# Fitting an antibody Fv to a bacterial single-stranded DNA-binding protein

This site mixes charge with grease: a helix carries lysine and glutamates beside leucine, isoleucine and tyrosine, while nearby strands offer methionines. A binder has to cover the nonpolar surface without leaving buried charges unpaired. The target is the SSB domain of the single-stranded DNA-binding protein from Xanthomonas axonopodis pv. citri.

Target sequence: INKVILVGNLGNDPDTKYTQAGMAITRVSLATTSMRKDRDGNNQERTEWHRVVFFGKLGEIAGEYLRKGSQVYVEGELRYDKYTGQDGVEKYSTDIVANEMQMLG

Starting Fv: VH: QITLKESGPTLVKPTQTLTLTCTFSGFSLSTSGVLVSWIRQPPGKALEWLALILGDAIKFNNPSLKSRLTVTKDTSKNQVVLTMTNMDPVDTATYYCARERLRKGMGYWGQGTLVTVSS VL: DIQMTQSPSSLSTSVGDRVTITCRASQGIYNYLAWYQQKPGKAPKLLIYEASTLQSGVASRFSGSGSGTDFTFTISSLQPEDVATYFCQQDLSVSTTFGQGTKLEIK

In silico complex, binder last:
Amino acid sequence: INKVILVGNLGNDPDTKYTQAGMAITRVSLATTSMRKDRDGNNQERTEWHRVVFFGKLGEIAGEYLRKGSQVYVEGELRYDKYTGQDGVEKYSTDIVANEMQMLG
Amino acid sequence: QITLKESGPTLVKPTQTLTLTCTFSGFSLSTSGVLVSWIRQPPGKALEWLALILGDAIKFNNPSLKSRLTVTKDTSKNQVVLTMTNMDPVDTATYYCARERLRKGMGYWGQGTLVTVSS
Amino acid sequence: DIQMTQSPSSLSTSVGDRVTITCRASQGIYNYLAWYQQKPGKAPKLLIYEASTLQSGVASRFSGSGSGTDFTFTISSLQPEDVATYFCQQDLSVSTTFGQGTKLEIK
């Protein structure tokens, strides 16, 4: 099973592009924040950033309706890519390819 | 068991506004991720997508009809409502509501309601 | 908009025969394609989504294949209850579109 479920807030407005065939590809950066106590009992806030990609119909929906700060529920799957940067160094990316989305709040 | 049922007038005069209601049973529209579409089928012709609503605020209308269509949701009644203005005899069709899962097609359909537009 | 063209428009064949229906998209739609069966006076019934995935509860004699622009729907052995009109649908964009249908009859 390859399943990711996230609730978080967009860090920037969506970036929507289209393939030659006209398929929408919308990318967002999604922040999730958790609270943990340290050994002294103090609250520590930790924020994780996720790269989320929406394709096709869902890409059109996300691009039209999501904005910086939007709170969203996302279901999807992990996709890993390896590529060579302009500096010649191998780089790795992890994307969440969304299958479901709901605007919250 | 999930069911959908369209209700509304079956006869409408030209220029009048059509209001159709899709009522869900066995499923709550307050559940996230529910996409509801309205589709029509003129007698003997292909299906034509009209509009969709996802969640509370996400709405898209068929561009060829967009100014004529309004879709709203009433979560308390578990209903989705389509309003179509300035009806014309060419709008005579069977109207369906359907629930879909993205990329997985329209798995649940209402039985359809035939709307005839004539004077 | 993405136009969906089916072939043939009608087909008459015998019980037990293999049936093939094609659907062509006016532009690439990857595998964002569904197939439906519609009997007279009834709503469409989803048979196949994502070009080749059989919907739960649908008989295994139904299958689909293809990607890009050209798609094929097959009934491996025609049954009397399969008399219906069959439609394809592109599900790539919000403005989803349907094929004009193929009327299947038993001779």

Numbering runs sequentially along each chain, not by an antibody scheme. Every structure and binding outcome here is computed, and none is measured.

## Trial 1

The predicted interface for heavy-chain A57V with light-chain S93R is likely better than the starting one. Light-chain S93 only grazes the target, whereas arginine forms a salt bridge with target E60. Heavy-chain V57 stays peripheral, so arginine is the likelier contributor. Both substitutions are kept.

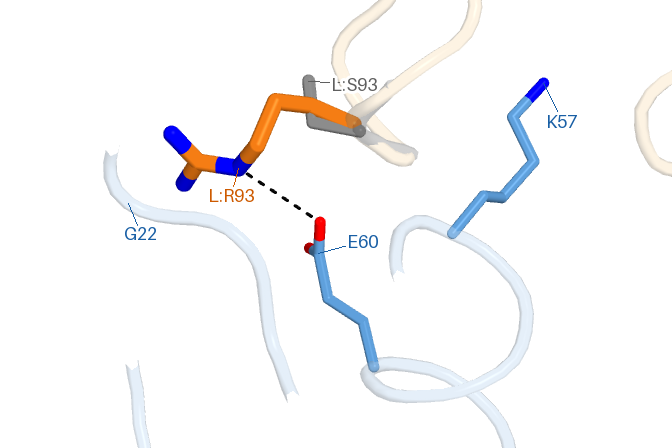
Light-chain S93R near target G22, K57 and E60, with the old side chain gray, the new one orange and target residues blue. Dashes in these pictures mark polar contacts in a single prediction; the text goes by what most predictions agree on, which may be fewer bonds.

## Trial 2

I'd call heavy-chain G33S/F60Y a slight winner for predicted binding. Serine rests against target Q102, which glycine hardly reaches. Tyrosine preserves the ring's contacts with target I61, E64 and Y65 and adds a hydrogen bond to that glutamate. Either could help, and both carry forward.

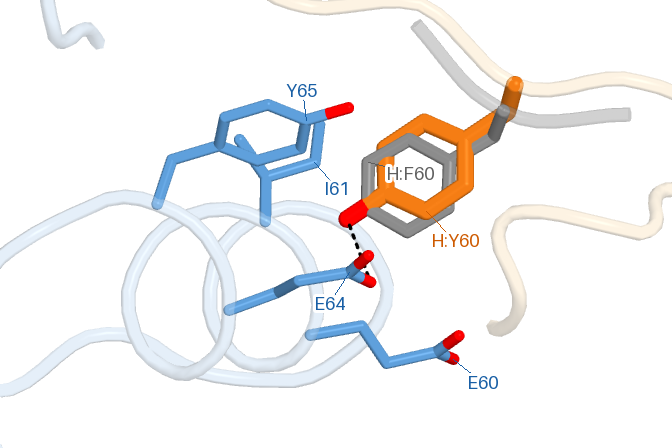
Heavy-chain F60Y beside target E60, I61, E64 and Y65.

## Trial 3

As a variant of the best design so far, heavy-chain L54Y with light-chain L92V is a slightly stronger predicted binder. Tyrosine turns a marginal contact into packing against target I61 and a hydrogen bond to the target M101 backbone. Valine, like leucine, meets target M23 and shares a backbone hydrogen bond with target K57. Both are kept.

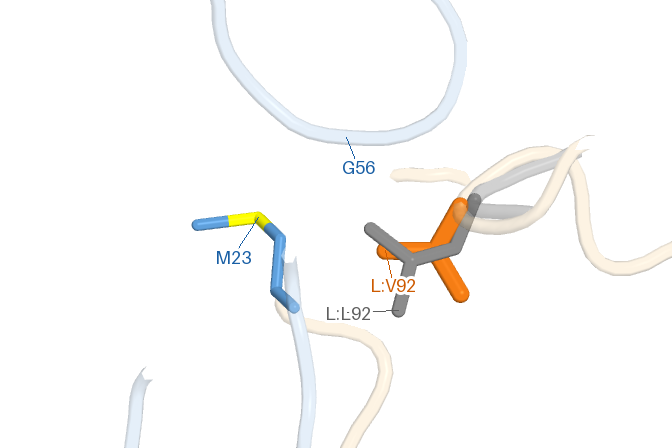
Light-chain L92V beside target M23 and G56.

## Trial 4

Light-chain V92F/R93Q is predicted to be strongly affinity-lowering. Phenylalanine lies against target G22 and M23 but loses the backbone bond to target K57. Light-chain R93 by now bonds to the backbone of target A21 and G22, which glutamine does not. Either loss could explain the drop, and neither substitution is kept.

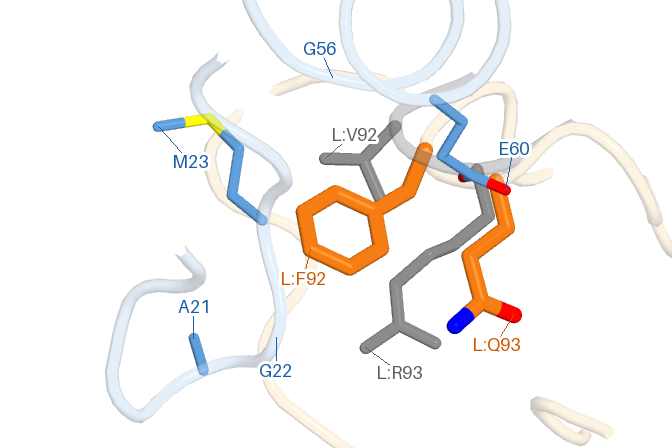
Light-chain V92F/R93Q near target A21, G22, M23 and E60.

## Trial 5

The modelled interface for heavy-chain Y60H with light-chain V94Y is likely far worse than that of the best design so far. Histidine still bonds to target E64 but gives up the packing across target I61, E64 and Y65. The light-chain tyrosine adds contacts on this helix, apparently without compensating. Both are dropped.

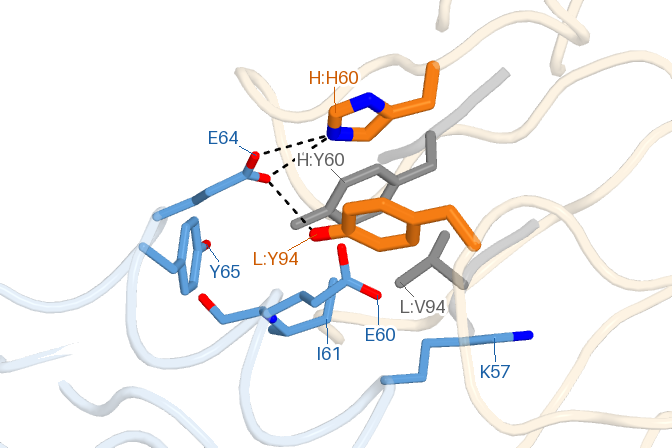
Light-chain V94Y and heavy-chain Y60H along target K57, E60, I61, E64 and Y65.

## Trial 6

I'd call heavy-chain Y60F with light-chain V94Y a loser for predicted binding, and it is set aside. Phenylalanine retains the packing but cannot hydrogen-bond to target E64, while the light-chain tyrosine repeats valine's contacts. The milder decline than with histidine suggests that the six-membered ring matters.

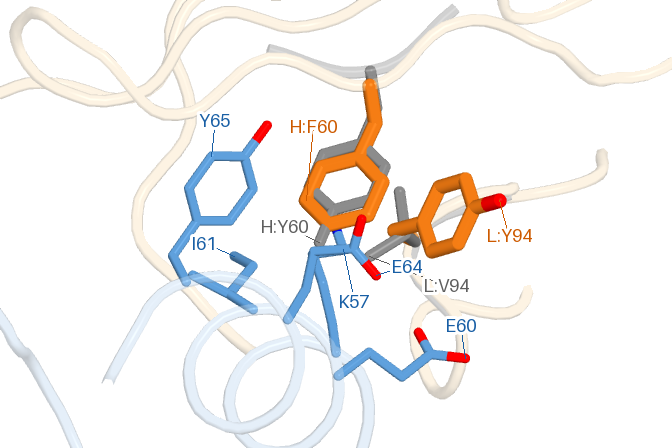
Heavy-chain Y60F and light-chain V94Y along target K57, E60, I61, E64 and Y65.

## Trial 7

Heavy-chain L102M with light-chain T96D is expected to bind about as well as the best design so far, and is not adopted. Methionine covers target K57 and L58 as leucine does. Aspartate gains a salt bridge to target K57 while light-chain D91 loses its own, perhaps an even trade.

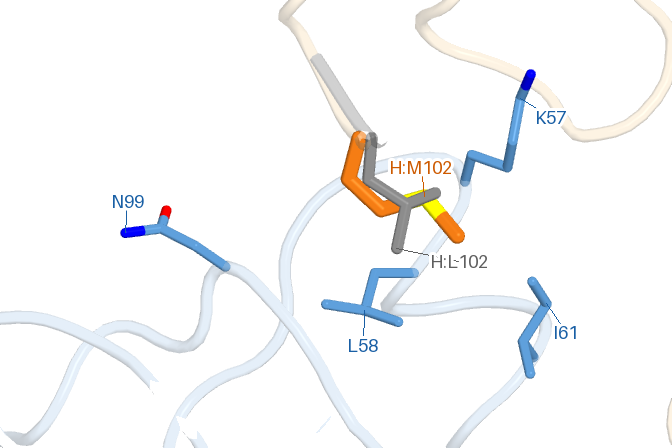
Heavy-chain L102M beside target K57, L58, I61 and N99.

## Trial 8

Heavy-chain K59V/E100Q is computed to be affinity-lowering and is dropped. Valine preserves lysine's hydrogen bond to target Y65, which comes from the binder's backbone. Glutamine forfeits the salt bridge to target K57, the more obvious cost, although the two effects are not separated.

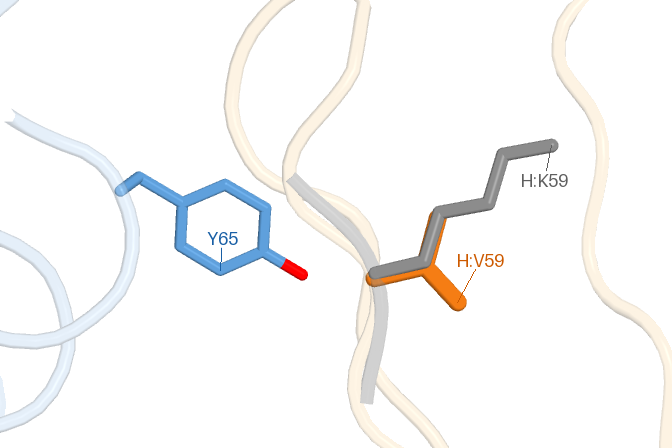
Heavy-chain K59V beside target Y65.

## Trial 9

The predicted interface for heavy-chain S33G/Y60F is likely worse than that of the best design so far, which stays. Glycine swaps packing against target Q102 for a backbone hydrogen bond, and phenylalanine loses the bond to target E64. Together with trial 6, this suggests that the tyrosine hydroxyl is useful.

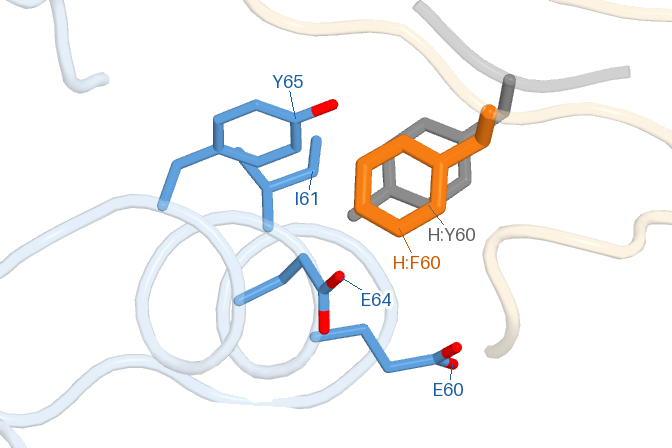
Heavy-chain Y60F beside target E60, I61, E64 and Y65.

## Trial 10

I'd call heavy-chain V57Y/L102Q neutral for predicted binding, and it is not kept. Tyrosine settles against target M103, which valine only brushes. Glutamine leaves target K57 and bonds to the backbone of target F55 and L58. Light-chain D91 loses its salt bridge, possibly offsetting these gains.

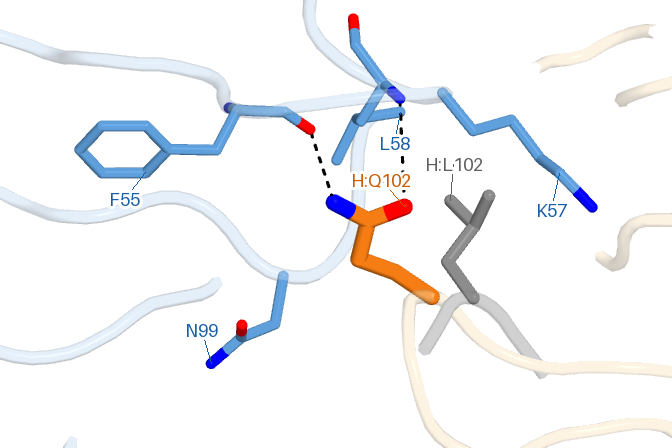
Heavy-chain L102Q among target F55, K57, L58 and N99.

## Trial 11

As a variant of the best design so far, heavy-chain L102P with light-chain V94Y is a roughly equal predicted binder and is not adopted. Both positions stop packing against target K57, but proline retains target L58 and tyrosine retains target E60. This tolerance hints that heavy-chain position 60 drives the losses in trials 5 and 6.

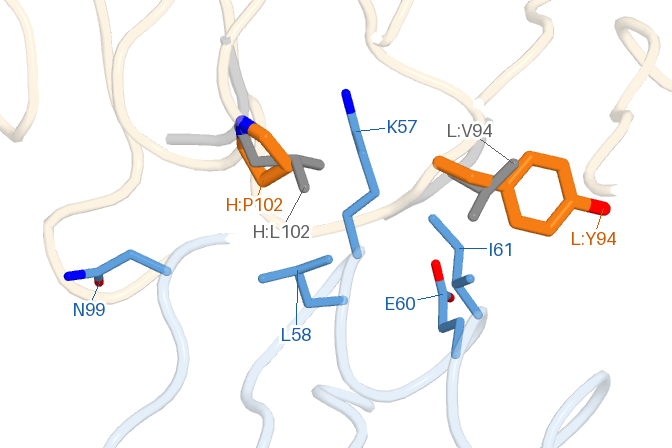
Light-chain V94Y and heavy-chain L102P near target K57, L58, E60 and I61.

## Trial 12

Heavy-chain L102Q with light-chain Q27Y is modelled as affinity-preserving and is not kept. The new glutamine trades target K57 for target N99 and the target F55 backbone, and tyrosine firms up a faint contact with target A21. Light-chain Y30 and R93 lose hydrogen bonds, which may cancel the benefit.

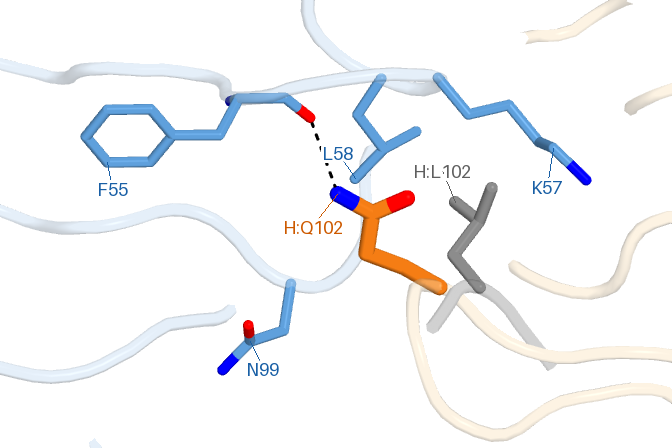
Heavy-chain L102Q beside target F55, K57, L58 and N99.

## Trial 13

The computed interface for light-chain V92N/V94R is likely far worse than that of the best design so far. Arginine forms salt bridges with target E60 and E64, but heavy-chain Y60 loses its hold on target I61 and E64. Asparagine gives up valine's packing against target M23. The new charge pairs seem a poor exchange, and both substitutions are discarded.

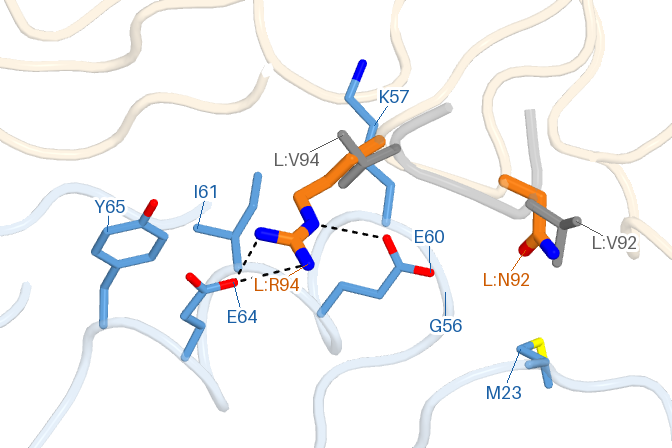
Light-chain V92N/V94R near target M23, K57, E60, I61 and E64.

## Trial 14

I'd call heavy-chain V57M with light-chain V92Q a loser for modelled binding, and it is dropped. Methionine stays peripheral and glutamine keeps valine's contacts, so the substituted positions explain little. The cost may be indirect: light-chain Y32 leaves target M23, and heavy-chain L102 leaves target L58.

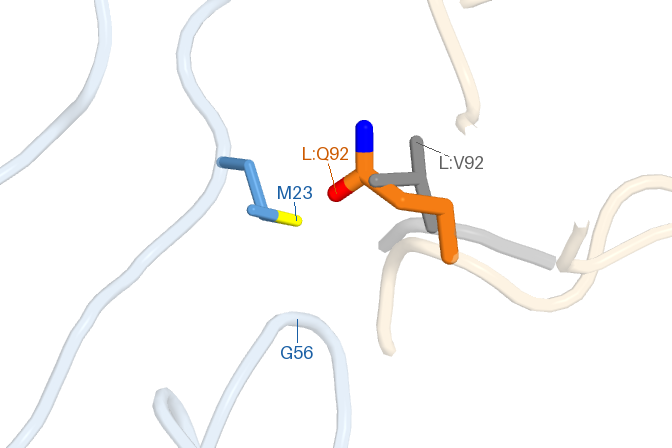
Light-chain V92Q beside target M23 and G56.

## Trial 15

Light-chain D91Q/V92Y is a far weaker predicted binder than the best design so far, which stays. Glutamine removes a salt bridge to target K57. Tyrosine lies against target G22 and M23 while light-chain Y30 and Y32 lose that methionine, suggesting that the larger ring displaces its neighbours.

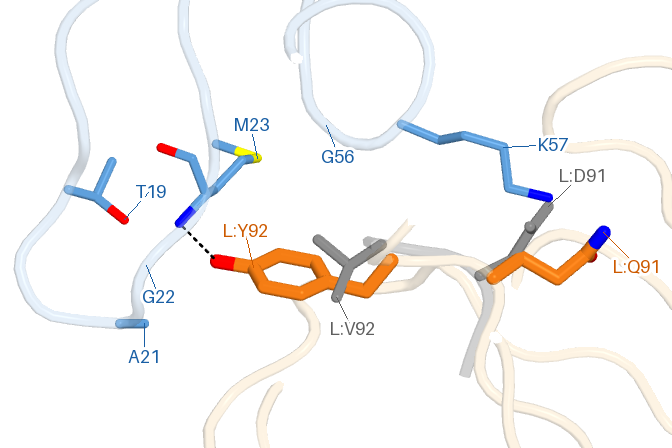
Light-chain D91Q/V92Y near target T19, G22, M23 and K57.

## Trial 16

Heavy-chain S33Y/E100Q is predicted to be affinity-preserving and is not adopted. Tyrosine keeps serine's contact with target Q102, adding packing against target M103 and a bond to its backbone. Glutamine again loses the salt bridge to target K57, so a gain may be masking a loss.

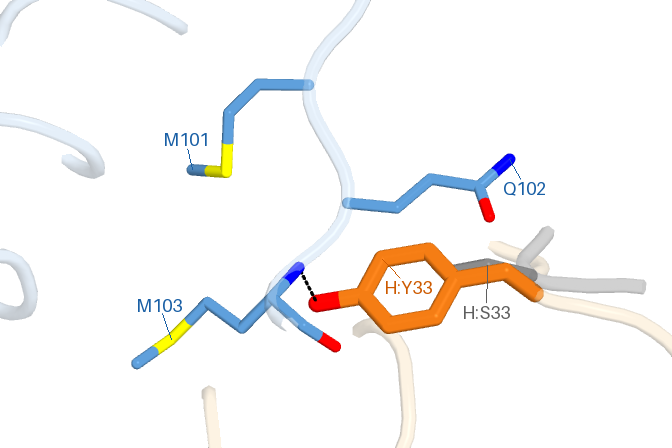
Heavy-chain S33Y beside target M101, Q102 and M103.

## Trial 17

The predicted interface for heavy-chain I58V with light-chain V94D is likely far worse than that of the best design so far, and both are dropped. No reliable bound structure emerges, so new contacts cannot explain it. Plausibly, aspartate repels target E60, or shortening isoleucine loosens its packing against target I61, Y65 and M103.

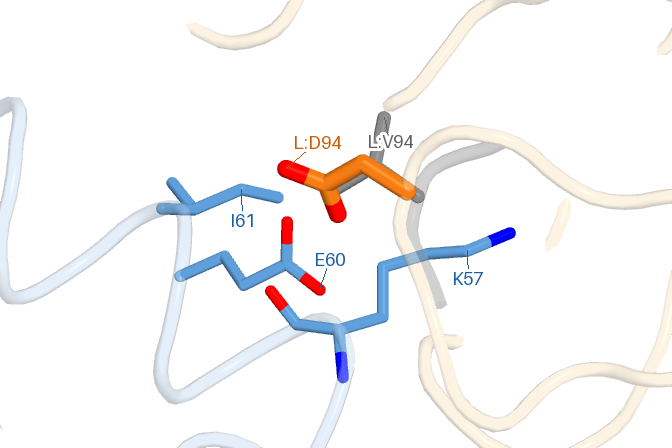
Light-chain V94D with target K57, E60 and I61.

## Trial 18

I'd call heavy-chain S33Q with light-chain T96E neutral for computed binding, and it is not kept. Glutamine stays on target Q102 and adds a bond to the target M103 backbone. Glutamate pairs with target K57, which threonine scarcely reaches, but light-chain D91 lets go, echoing trial 7.

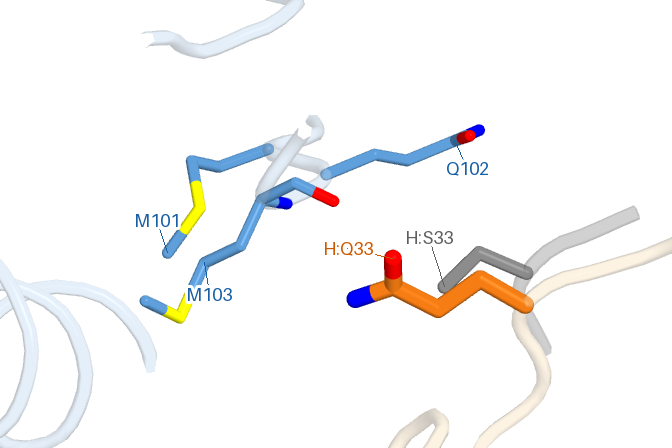
Heavy-chain S33Q beside target M101, Q102 and M103.

## Trial 19

Heavy-chain V57W with light-chain G28I is expected to bind about as well as the best design so far, and is not adopted. The larger side chains turn glancing contacts into packing against target M103 and A21, respectively. Heavy-chain Y54 and L102 lose packing on the target helix, perhaps balancing those gains.

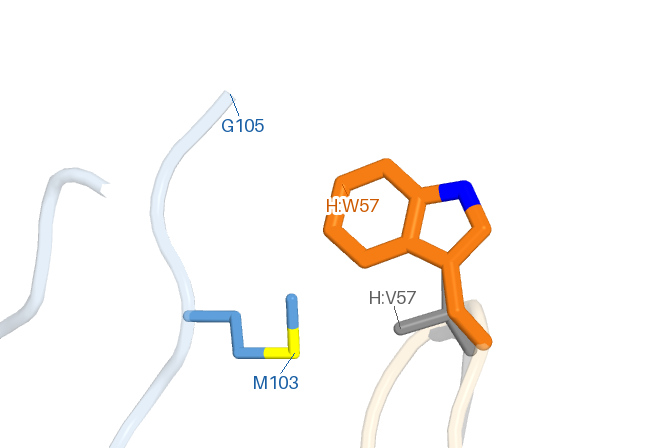
Heavy-chain V57W beside target M103 and G105.

## What this target wants

The overall best is the design from trial 3, with heavy-chain G33S/L54Y/A57V/F60Y and light-chain L92V/S93R. It is predicted to bind far better than the start, and its interface is confidently modelled.

Final Fv: VH: QITLKESGPTLVKPTQTLTLTCTFSGFSLSTSSVLVSWIRQPPGKALEWLALIYGDVIKYNNPSLKSRLTVTKDTSKNQVVLTMTNMDPVDTATYYCARERLRKGMGYWGQGTLVTVSS VL: DIQMTQSPSSLSTSVGDRVTITCRASQGIYNYLAWYQQKPGKAPKLLIYEASTLQSGVASRFSGSGSGTDFTFTISSLQPEDVATYFCQQDVRVSTTFGQGTKLEIK

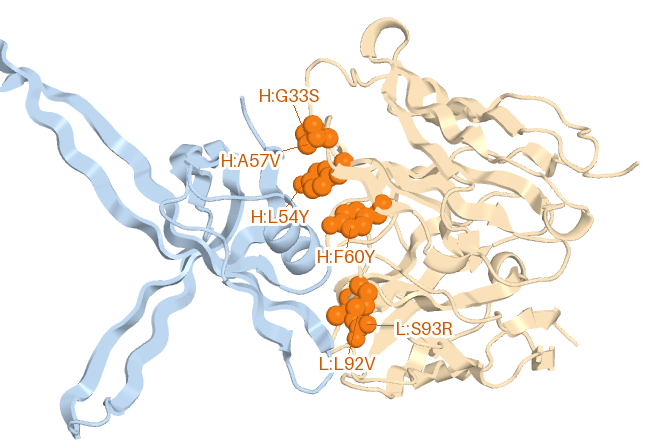
The final complex, with the target pale blue, the binder pale orange and side chains that differ from the start as orange spheres.

The predictions favor nonpolar and aromatic cover for the helix around target I61 and Y65, supplied by heavy-chain Y54, I58 and Y60, the last also bonding to target E64. They favor acids around target K57, here heavy-chain E100 and light-chain D91, although an added acid only changes the pairing. Light-chain position 92 does best with an aliphatic side chain that shares target M23 with light-chain Y30 and Y32 and keeps its backbone bond to target K57. Light-chain R93 and V94 extend the interface to the target A21–G22 loop and target E60.

Designs fare worse with aromatic or amide side chains at light-chain 92, either charge at light-chain 94, or histidine or phenylalanine at heavy-chain 60. Heavy-chain 102 tolerates varied chemistry, and extra bulk at the rim brings no clear gain. Because substitutions come in pairs, these single-position preferences remain inferences.